The target was a eukaryotic HIT domain-containing protein, a member of the histidine triad family. Its site combined a largely hydrophobic stretch of helix, one strand residue and several loops bearing both nonpolar and charged side chains.

Target sequence: MAGDPNEKTIFDKIVSGEMPSHKVYEDERVLAFKDVNPKAPTHILIIPKNKDGLSQLRLAQAPQHVELLGHLMCAIAKIAHEQNLGDYRIVINDGPGAGQSVYHLHAHLLAGRPLGWPPG

The starting design was a 93-residue minibinder: GLKINYSGVSKEFALEVLEKLAEIARENPGKSLMEILLLFMEEAAKLYLDEPEYWKALEVVSKMYDAFKEEFPDEDDAAAFAEAIAEYIRENQ

The predicted pose of the binder on its target:
């Protein structure tokens, strides 16, 4: 396990407003903001506002995290619709070998260009 | 002085990041700390093209910001921030 589930991250500071972000969506459970170093014409990060121990996706447990994860997926779909993204890809990296660098669960929402296959 | 834990990055990398942060703060004396952080994020996007390095740089900056606000909770001056960072760098080389 690469990240400490109990340690605050830069994403906690973005949620609190102590670090700036370009927010595109927010509700009671999730926050979405533009990646400052985008890898596609649309590159949005979607995070739980309270990570609830989810430094990594591998720590998810039913039933504890089912509602949050479901909400996160639905929020992504809502964002994609509202922004008229058309086709998109969602990426969740788990661990350093997959390129995870912030240990606060986050999904990458990528759109606006053809996306390669395989995805890595 | 300020106390910062660089878990996950080398001391060399952390000090390089902080030198860039201090430079930005020094060059923008009329800005708030939040404006300095935003300027750093824009510069970091140009400097750290690999995603892991970009976020690691922001973690270093976040820790310096926390340490500064803990020591000087009412301070929002870019010049004071730059000086605190410079002193930290001198003490930790």
């Amino acid at each position: 396990m690469a990240g400490d589930p109990n340690e605050k991250t830069i994403f906690d500071k973005i949620v609190s407003g102590e670090m700036p972000s370009h927010k595109v969506y927010e509700d009671e459970r999730v926050l979405a903001f533009k990646d400052v170093n985008p890898k596609a014409p649309t590159h949005i990060l979607i995070i739980p506002k309270n990570k609830d121990g989810l430094s990594q996706l591998r720590l998810a447990q039913a039933p504890q995290h089912v509602e949050l994860l479901g909400h996160l997926m639905c929020a992504i779909a809502k964002i994609a619709h509202e922004q008229n993204l058309g086709d998109y890809r969602i990426v969740i990296n788990d661990g350093p070998g997959a390129g995870q660098s912030v240990y606060h669960l986050h999904a990458h929402l990528l759109a606006g260009r053809p996306l390669g296959w395989p995805p890595g | 002085g300020l106390k910062i834990n660089y878990s996950g990055v080398s001391k060399e990398f952390a000090l390089e990041v902080l030198e860039k942060l201090a430079e930005i703060a020094r060059e923008n004396p009329g800005k708030s700390l939040m404006e300095i952080l935003l300027l750093f994020m824009e510069e970091a996007a140009k400097l750290y093209l690999d995603e892991p390095e970009y976020w690691k740089a922001l973690e270093v900056v976040s820790k310096m910001y926390d340490a500064f606000k803990e020591e000087f909770p009412d301070e929002d001056d870019a010049a004071a921030f730059a000086e605190a960072i410079a002193e930290y760098i001198r003490e930790n080389q």

On the target, the helix supplied Ile10, Phe11, Lys13 and Ile14, and the strand supplied Leu45. The loops contributed Gly17 to Pro20, Asp35 to Asn37, Lys39, Ser101 and Val102. All structures and effects on binding described here came from computation, not experiment. Each trial edited the best design so far, called the template, and was compared with it.

Trial 1, Trp55Asp in the binder's third helix, was predicted to impair binding. Neither the starting design nor the variant could be placed reliably on the target, so no contacts explained the result. Trading a large aromatic ring for a small charged group may have removed useful hydrophobic surface.

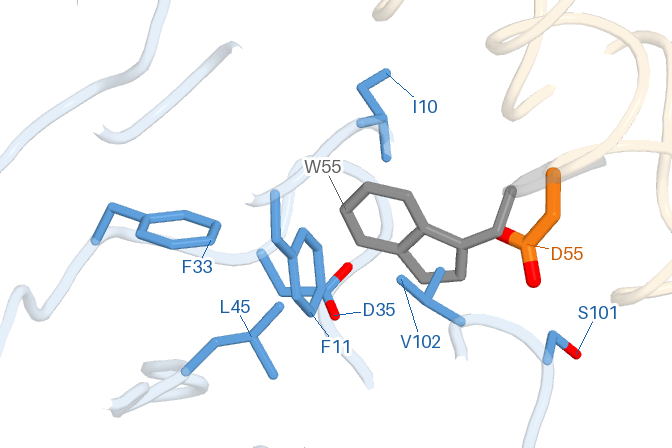
Trp55Asp with target Ile10, Phe11, Leu45 and Val102, showing the old side chain in gray, the new one in orange and target residues in blue. Here and below, any dashes link polar atoms that lie close in one sampled model; only those that persist from model to model count as bonds in the text.

In trial 2, Glu51Asn and Trp55Met were made together in helix 3, and predicted affinity fell. The binding mode remained uncertain. Methionine kept position 55 nonpolar, which hinted that hydrophobicity alone could not replace the indole ring, although the edit at 51 may also have been responsible.

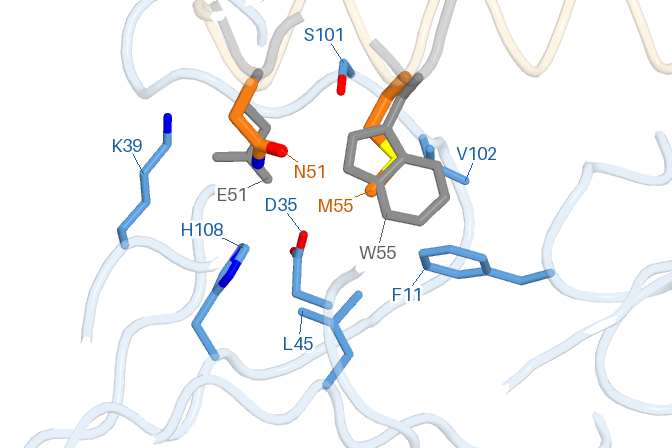
Trp55Met and Glu51Asn, with target Phe11, Asp35, Lys39 and Val102.

Trial 3 paired Ala45Thr in helix 2 with Tyr48His in the following loop and left predicted binding about the same. One side chain grew and one aromatic ring shrank, but the binder still had no well-defined position, and the template was kept.

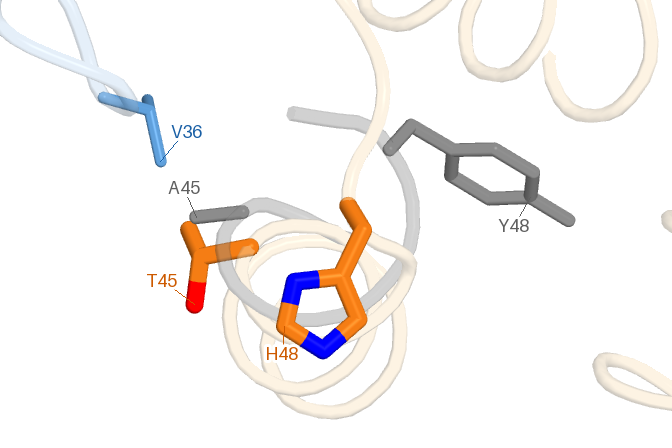
Ala45Thr and Tyr48His, with target Val36.

Leu58Trp, in trial 4, made little difference to predicted affinity. The variant did settle into a defined position, with the new ring on helix 3 lying against target Ile10, Met19 and Pro20. Those nonpolar contacts brought no clear advantage, and the edit was not retained.

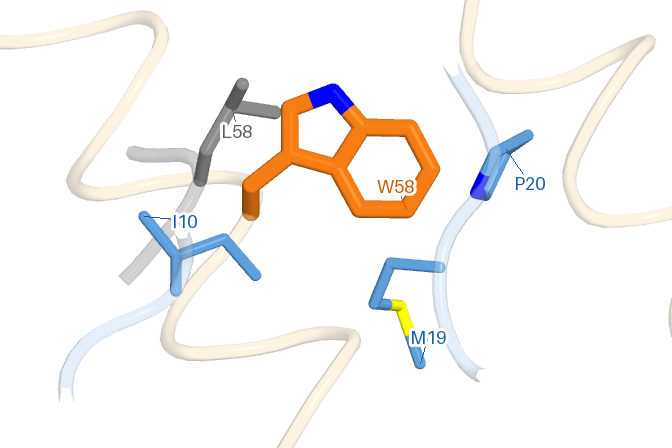
Leu58Trp, with target Ile10, Met19 and Pro20.

Trial 5 combined Met34Val and Leu38Met in helix 2 with Glu51Pro and Tyr54Phe in helix 3, and predicted binding was essentially unchanged. The set exchanged nonpolar side chains and removed a charge and a hydroxyl. There was no dependable model of the complex to interpret, and the edits were dropped.

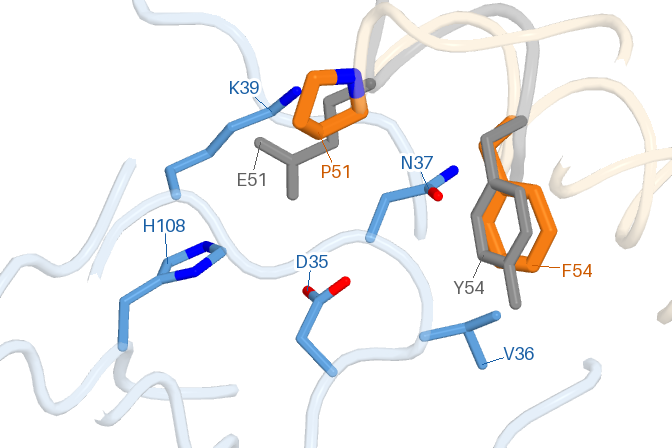
Glu51Pro and Tyr54Phe, with target Asp35, Val36, Asn37 and Lys39.

With Leu37Ala in trial 6, predicted affinity stayed about level. This helix 2 side chain was cut to a methyl group in a binder whose placement was unresolved before and after, so the result said little about its role. The template stood.

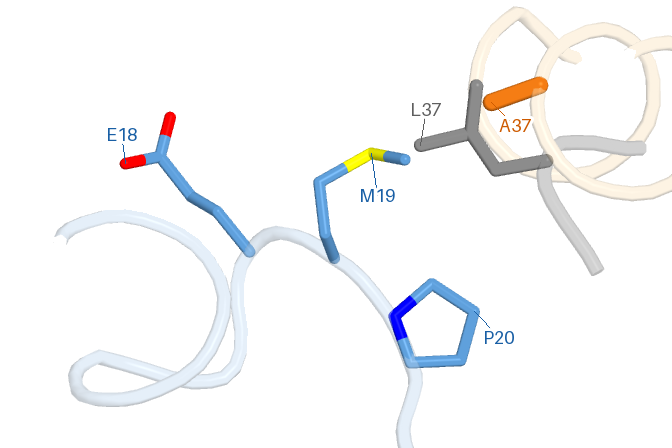
Leu37Ala, with target Glu18, Met19 and Pro20.

Trial 7 introduced Ala45Asp, Tyr54Arg, Leu58Val and Glu59Ala, which together were predicted to impair binding. They altered charge at three positions across helices 2 and 3 and shortened a hydrophobic side chain. Without trustworthy contacts the cause stayed open, and the starting design remained the template.

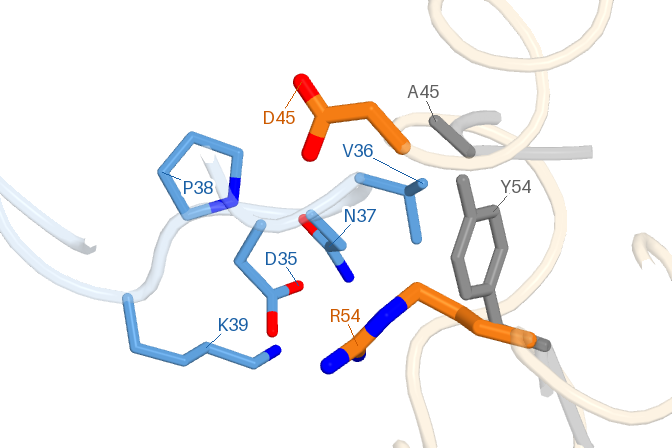
Ala45Asp and Tyr54Arg, with the target loop from Asp35 to Lys39.

Trial 8 made the single edit Leu58Ile, and predicted affinity rose. The previously unplaced binder now took up a defined position, with its Ile58 resting on target Ile10. Isoleucine is the same size as leucine but branches closer to the backbone, so the gain probably reflected a better fit of shape to this nonpolar spot. The variant became the template.

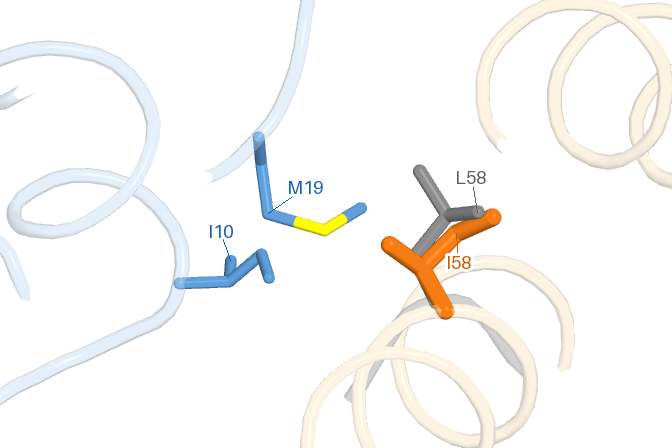
Leu58Ile, with target Ile10 and Met19.

In trial 9, Ala45Gly, Tyr54Leu, Lys63Glu and Asp77Ser were jointly predicted to improve binding. In helix 3, Lys63 had only grazed target Lys13, whereas Glu63 formed a salt bridge with it. Leu54 kept the tyrosine's contact with target Val36, Gly45 gave up most of the alanine's contact with target Val36 and Asn37, and loop position 77 had no lasting partner in either form. Binder Met41 also gained packing against target Val36, and binder Glu42 a hydrogen bond to target His22. The charge reversal was a plausible contributor, but it was not tested alone. All four edits were carried forward.

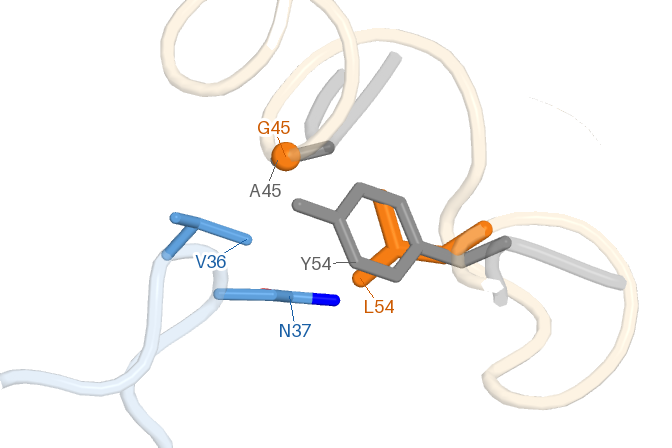
Ala45Gly and Tyr54Leu, with target Val36 and Asn37.

Trial 10 brought Leu38Glu and Leu49Pro, and predicted affinity rose. In helix 2, Leu38 had lain against target Pro20 and His22, and Glu38 kept only the Pro20 contact. In the binder's loop, Leu49 had brushed target Asn37 and Lys39, while Pro49 hydrogen-bonded to Asn37 through its backbone. Binder Trp55 gained contact with target Val36, and the contacts just acquired by binder Met41 and Glu42 were lost. Proline may have steadied the loop, though the two edits could not be separated. Both entered the template.

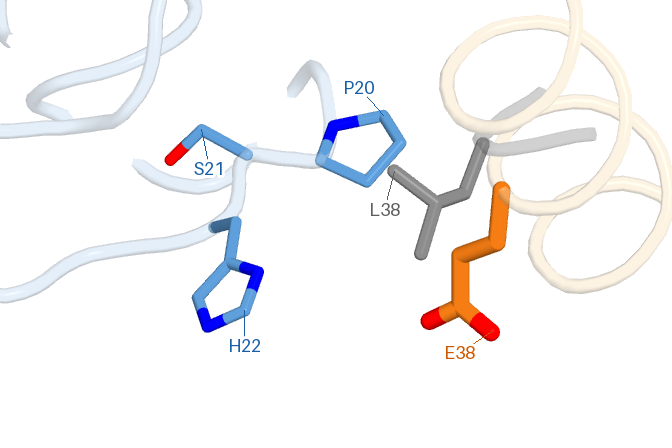
Leu38Glu, with target Pro20, Ser21 and His22.

Tyr65Lys in helix 3, trial 11, was predicted to improve binding. The tyrosine had made only glancing contact with target Glu18, while the lysine donated a hydrogen bond to that residue's backbone. A flexible side chain ending in an amine suits an exposed loop carbonyl, and this apparently outweighed placing a positive charge near target Lys13. The edit was kept.

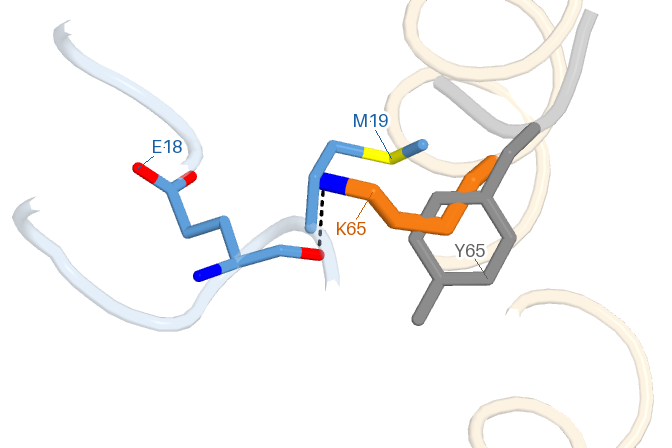
Tyr65Lys, with target Glu18 and Met19.

Trial 12 tested Ile58Phe, and predicted affinity fell sharply. Phenylalanine touched the same target residues as isoleucine, Ile10 and Val36. However, binder Trp55 lost its contacts with target Ile14 and Val36, while binder Met41 gained one with target Ser21. The ring may have fitted less well and displaced the tryptophan one helical turn away, which would explain how an edit could keep its own partners and still be costly. It was discarded.

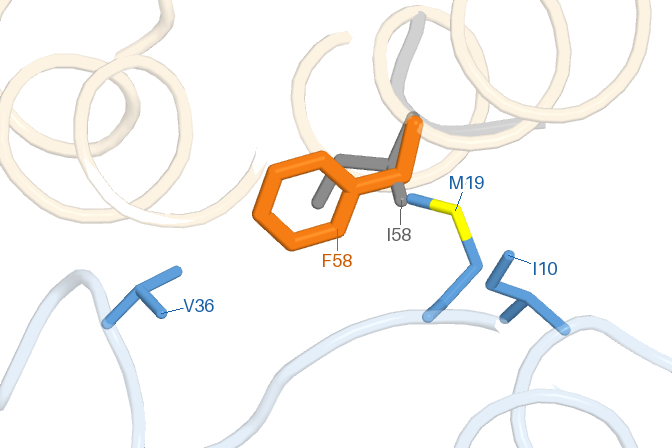
Ile58Phe, with target Ile10, Met19 and Val36.

Met34Arg, Leu37Phe, Glu38Ala and Ile58Leu, combined in trial 13, were predicted to impair binding severely. Position 34 exchanged packing against target Pro20 for a hydrogen bond to the backbone of target Gly17. Phe37 reached target Met19 as well as Pro20, and Ala38 stayed on Pro20. Leu58 held target Ile10 but lost Val36.

Elsewhere, binder Trp55 traded target Ile14 for Leu45, and binder Glu59 and Ser62 gained backbone-mediated hydrogen bonds with target Ile10 and Lys13, respectively. The added contacts evidently did not compensate. Undoing the earlier Leu58Ile edit was a reasonable suspect, though not isolated here, and the template was unchanged.

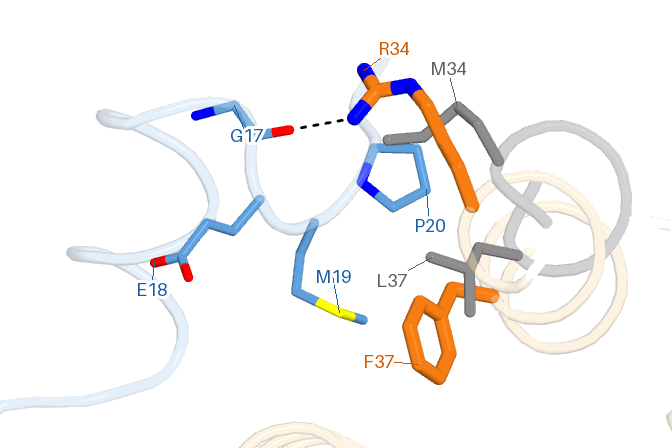
Met34Arg and Leu37Phe, with the target loop from Gly17 to Pro20.

Trial 14 made Glu51Leu and Ser62Asn in helix 3, and predicted affinity fell steeply. Leu51 removed a negative charge near target Asp35 but only skimmed Asn37. Ser62 had hydrogen-bonded to target Lys13 and touched Met19, whereas Asn62 lay against Ile10 and Met19 without that bond. Binder Lys65 also lost its bond to the target Glu18 backbone and rested on Met19 instead. The loss of these polar links seemed the likeliest cause, and neither edit was adopted.

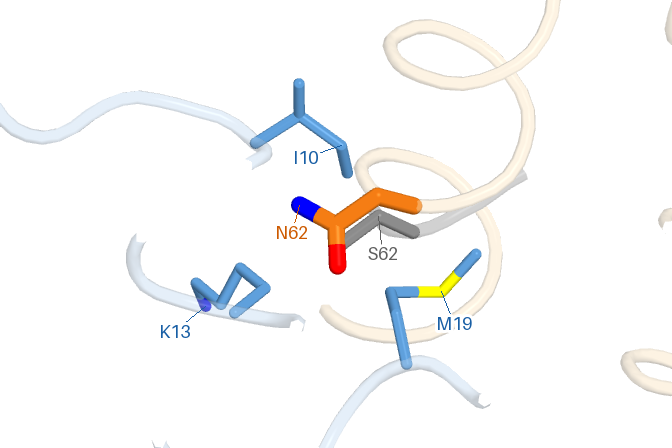
Ser62Asn, with target Ile10, Lys13 and Met19.

In trial 15, Pro49Arg, Ile58Asp, Ser62Glu and Asp66Leu produced a large fall in predicted affinity. In the template, Pro49 by then only brushed target Asn37, but Ile58 covered target Ile10 and Val36, Ser62 bonded to target Lys13, and Asp66 formed a salt bridge with that same lysine. The variant could no longer be placed with confidence and was set aside. Putting a carboxylate on a hydrophobic patch while replacing partners of Lys13 probably disturbed both kinds of interaction.

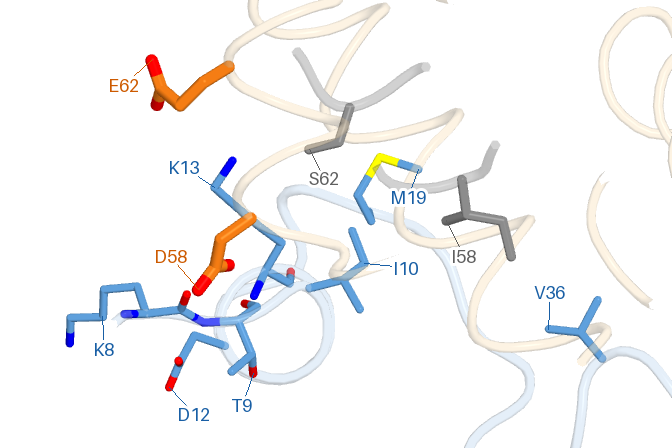
Ile58Asp and Ser62Glu, overlaid on the template's pose, with target Ile10, Lys13, Met19 and Val36.

Trial 16, comprising Met34Arg, Met41Gln, Gly45Asn and Glu59Val, was predicted to impair binding greatly. Both binder methionines had leaned on target Pro20, while Gly45 and Glu59 had scarcely met the target. The variant had no reliable binding mode and was not kept. Polar replacements may have spoiled the nonpolar face that helix 2 offered the proline ring, but no single edit could be blamed.

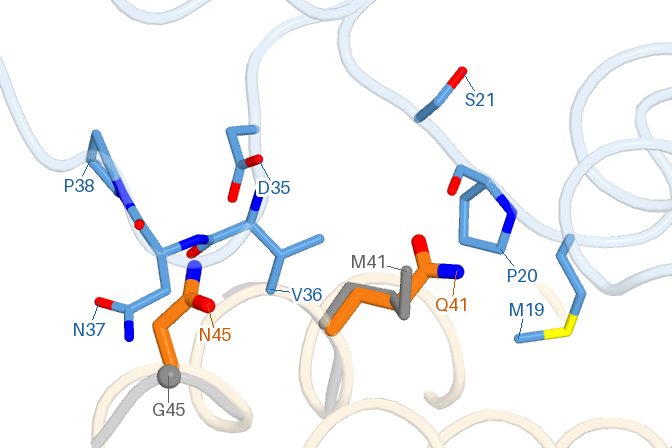
Met41Gln and Gly45Asn, overlaid on the template's pose, with target Met19, Pro20, Val36 and Asn37.

Glu51Val, in trial 17, left predicted affinity about where it was. The glutamate had sat near the like charge of target Asp35, and the valine made light contact with target Asn37, Lys39 and Ser101. Binder Leu54 also reached Asn37. The apparent repulsion therefore seemed to cost little, and the template kept Glu51.

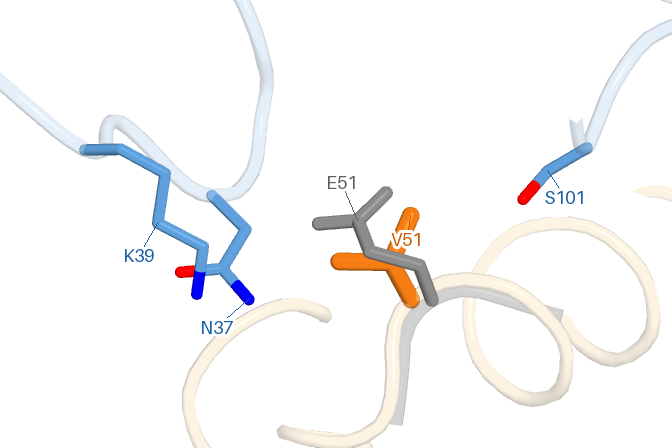
Glu51Val, with target Asn37, Lys39 and Ser101.

Trial 18 combined Glu38Asp, Leu54Ile, Ile58Thr and Lys65Ser, and predicted affinity fell markedly. Asp38 still met target Pro20, and Ile54 touched target Asn37 as well as Val36. Thr58 kept target Ile10 but lost Val36, and the short Ser65 gave up the bond to the target Glu18 backbone. New contacts from binder Met41 to target Met19 and from binder Pro52 to target Ser101 did not offset this. The changes at 58 and 65 were the likelier causes, since single edits had shown both positions to matter.

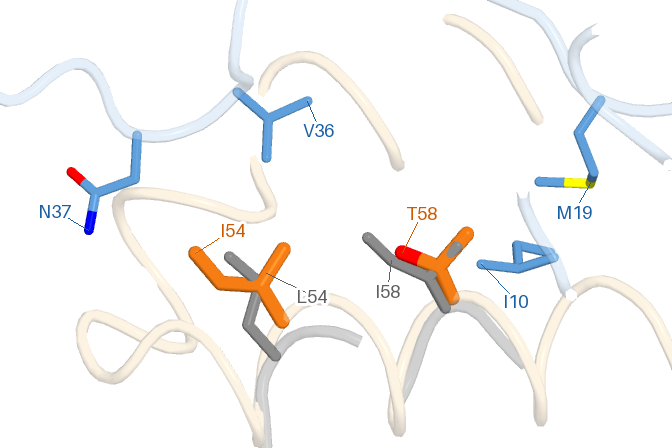
Ile58Thr and Leu54Ile, with target Ile10, Met19, Val36 and Asn37.

The best design overall was the template from trial 11, which carried Leu38Glu, Ala45Gly, Leu49Pro, Tyr54Leu, Leu58Ile, Lys63Glu, Tyr65Lys and Asp77Ser. It had a confidently modelled interface and was predicted to bind far better than the starting design.

Final sequence: GLKINYSGVSKEFALEVLEKLAEIARENPGKSLMEILELFMEEAGKLYPDEPELWKAIEVVSEMKDAFKEEFPDEDSAAAFAEAIAEYIRENQ

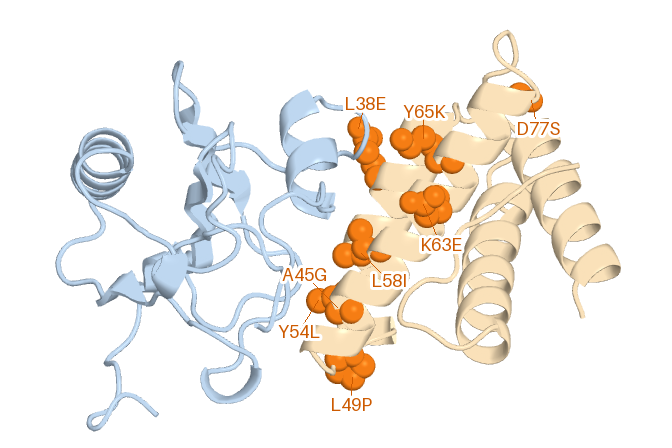
The whole final complex, with the target in pale blue, the binder in pale orange and side chains that differ from the start as orange spheres.

The predictions favored a hydrophobic center on binder helix 3. Tryptophan at 55 spanned target Ile10, Phe11, Ile14, Val36 and Val102, isoleucine at 58 bridged Ile10 and Val36, and leucine at 54 added to the cover on Val36. Farther along that helix they favored polar partners: a small hydrogen-bonding serine at 62 and an acidic residue at 66 for target Lys13, and a long lysine at 65 for the target Glu18 backbone. On helix 2, the nonpolar Met34, Leu37 and Met41 joined Glu38 around target Pro20. Single edits supported the choices at 55, 58 and 65, while the others rested on modelled contacts and grouped edits.

The predictions disfavored replacing binder Trp55 or exchanging Ile58 for phenylalanine. They also went against combinations that put leucine or a polar residue at 58, removed the bonds to target Lys13 and Glu18, or swapped the methionines facing target Pro20 for polar side chains. Binder position 51 tolerated valine without benefit, and extra contacts elsewhere did not rescue variants that lost the central ones.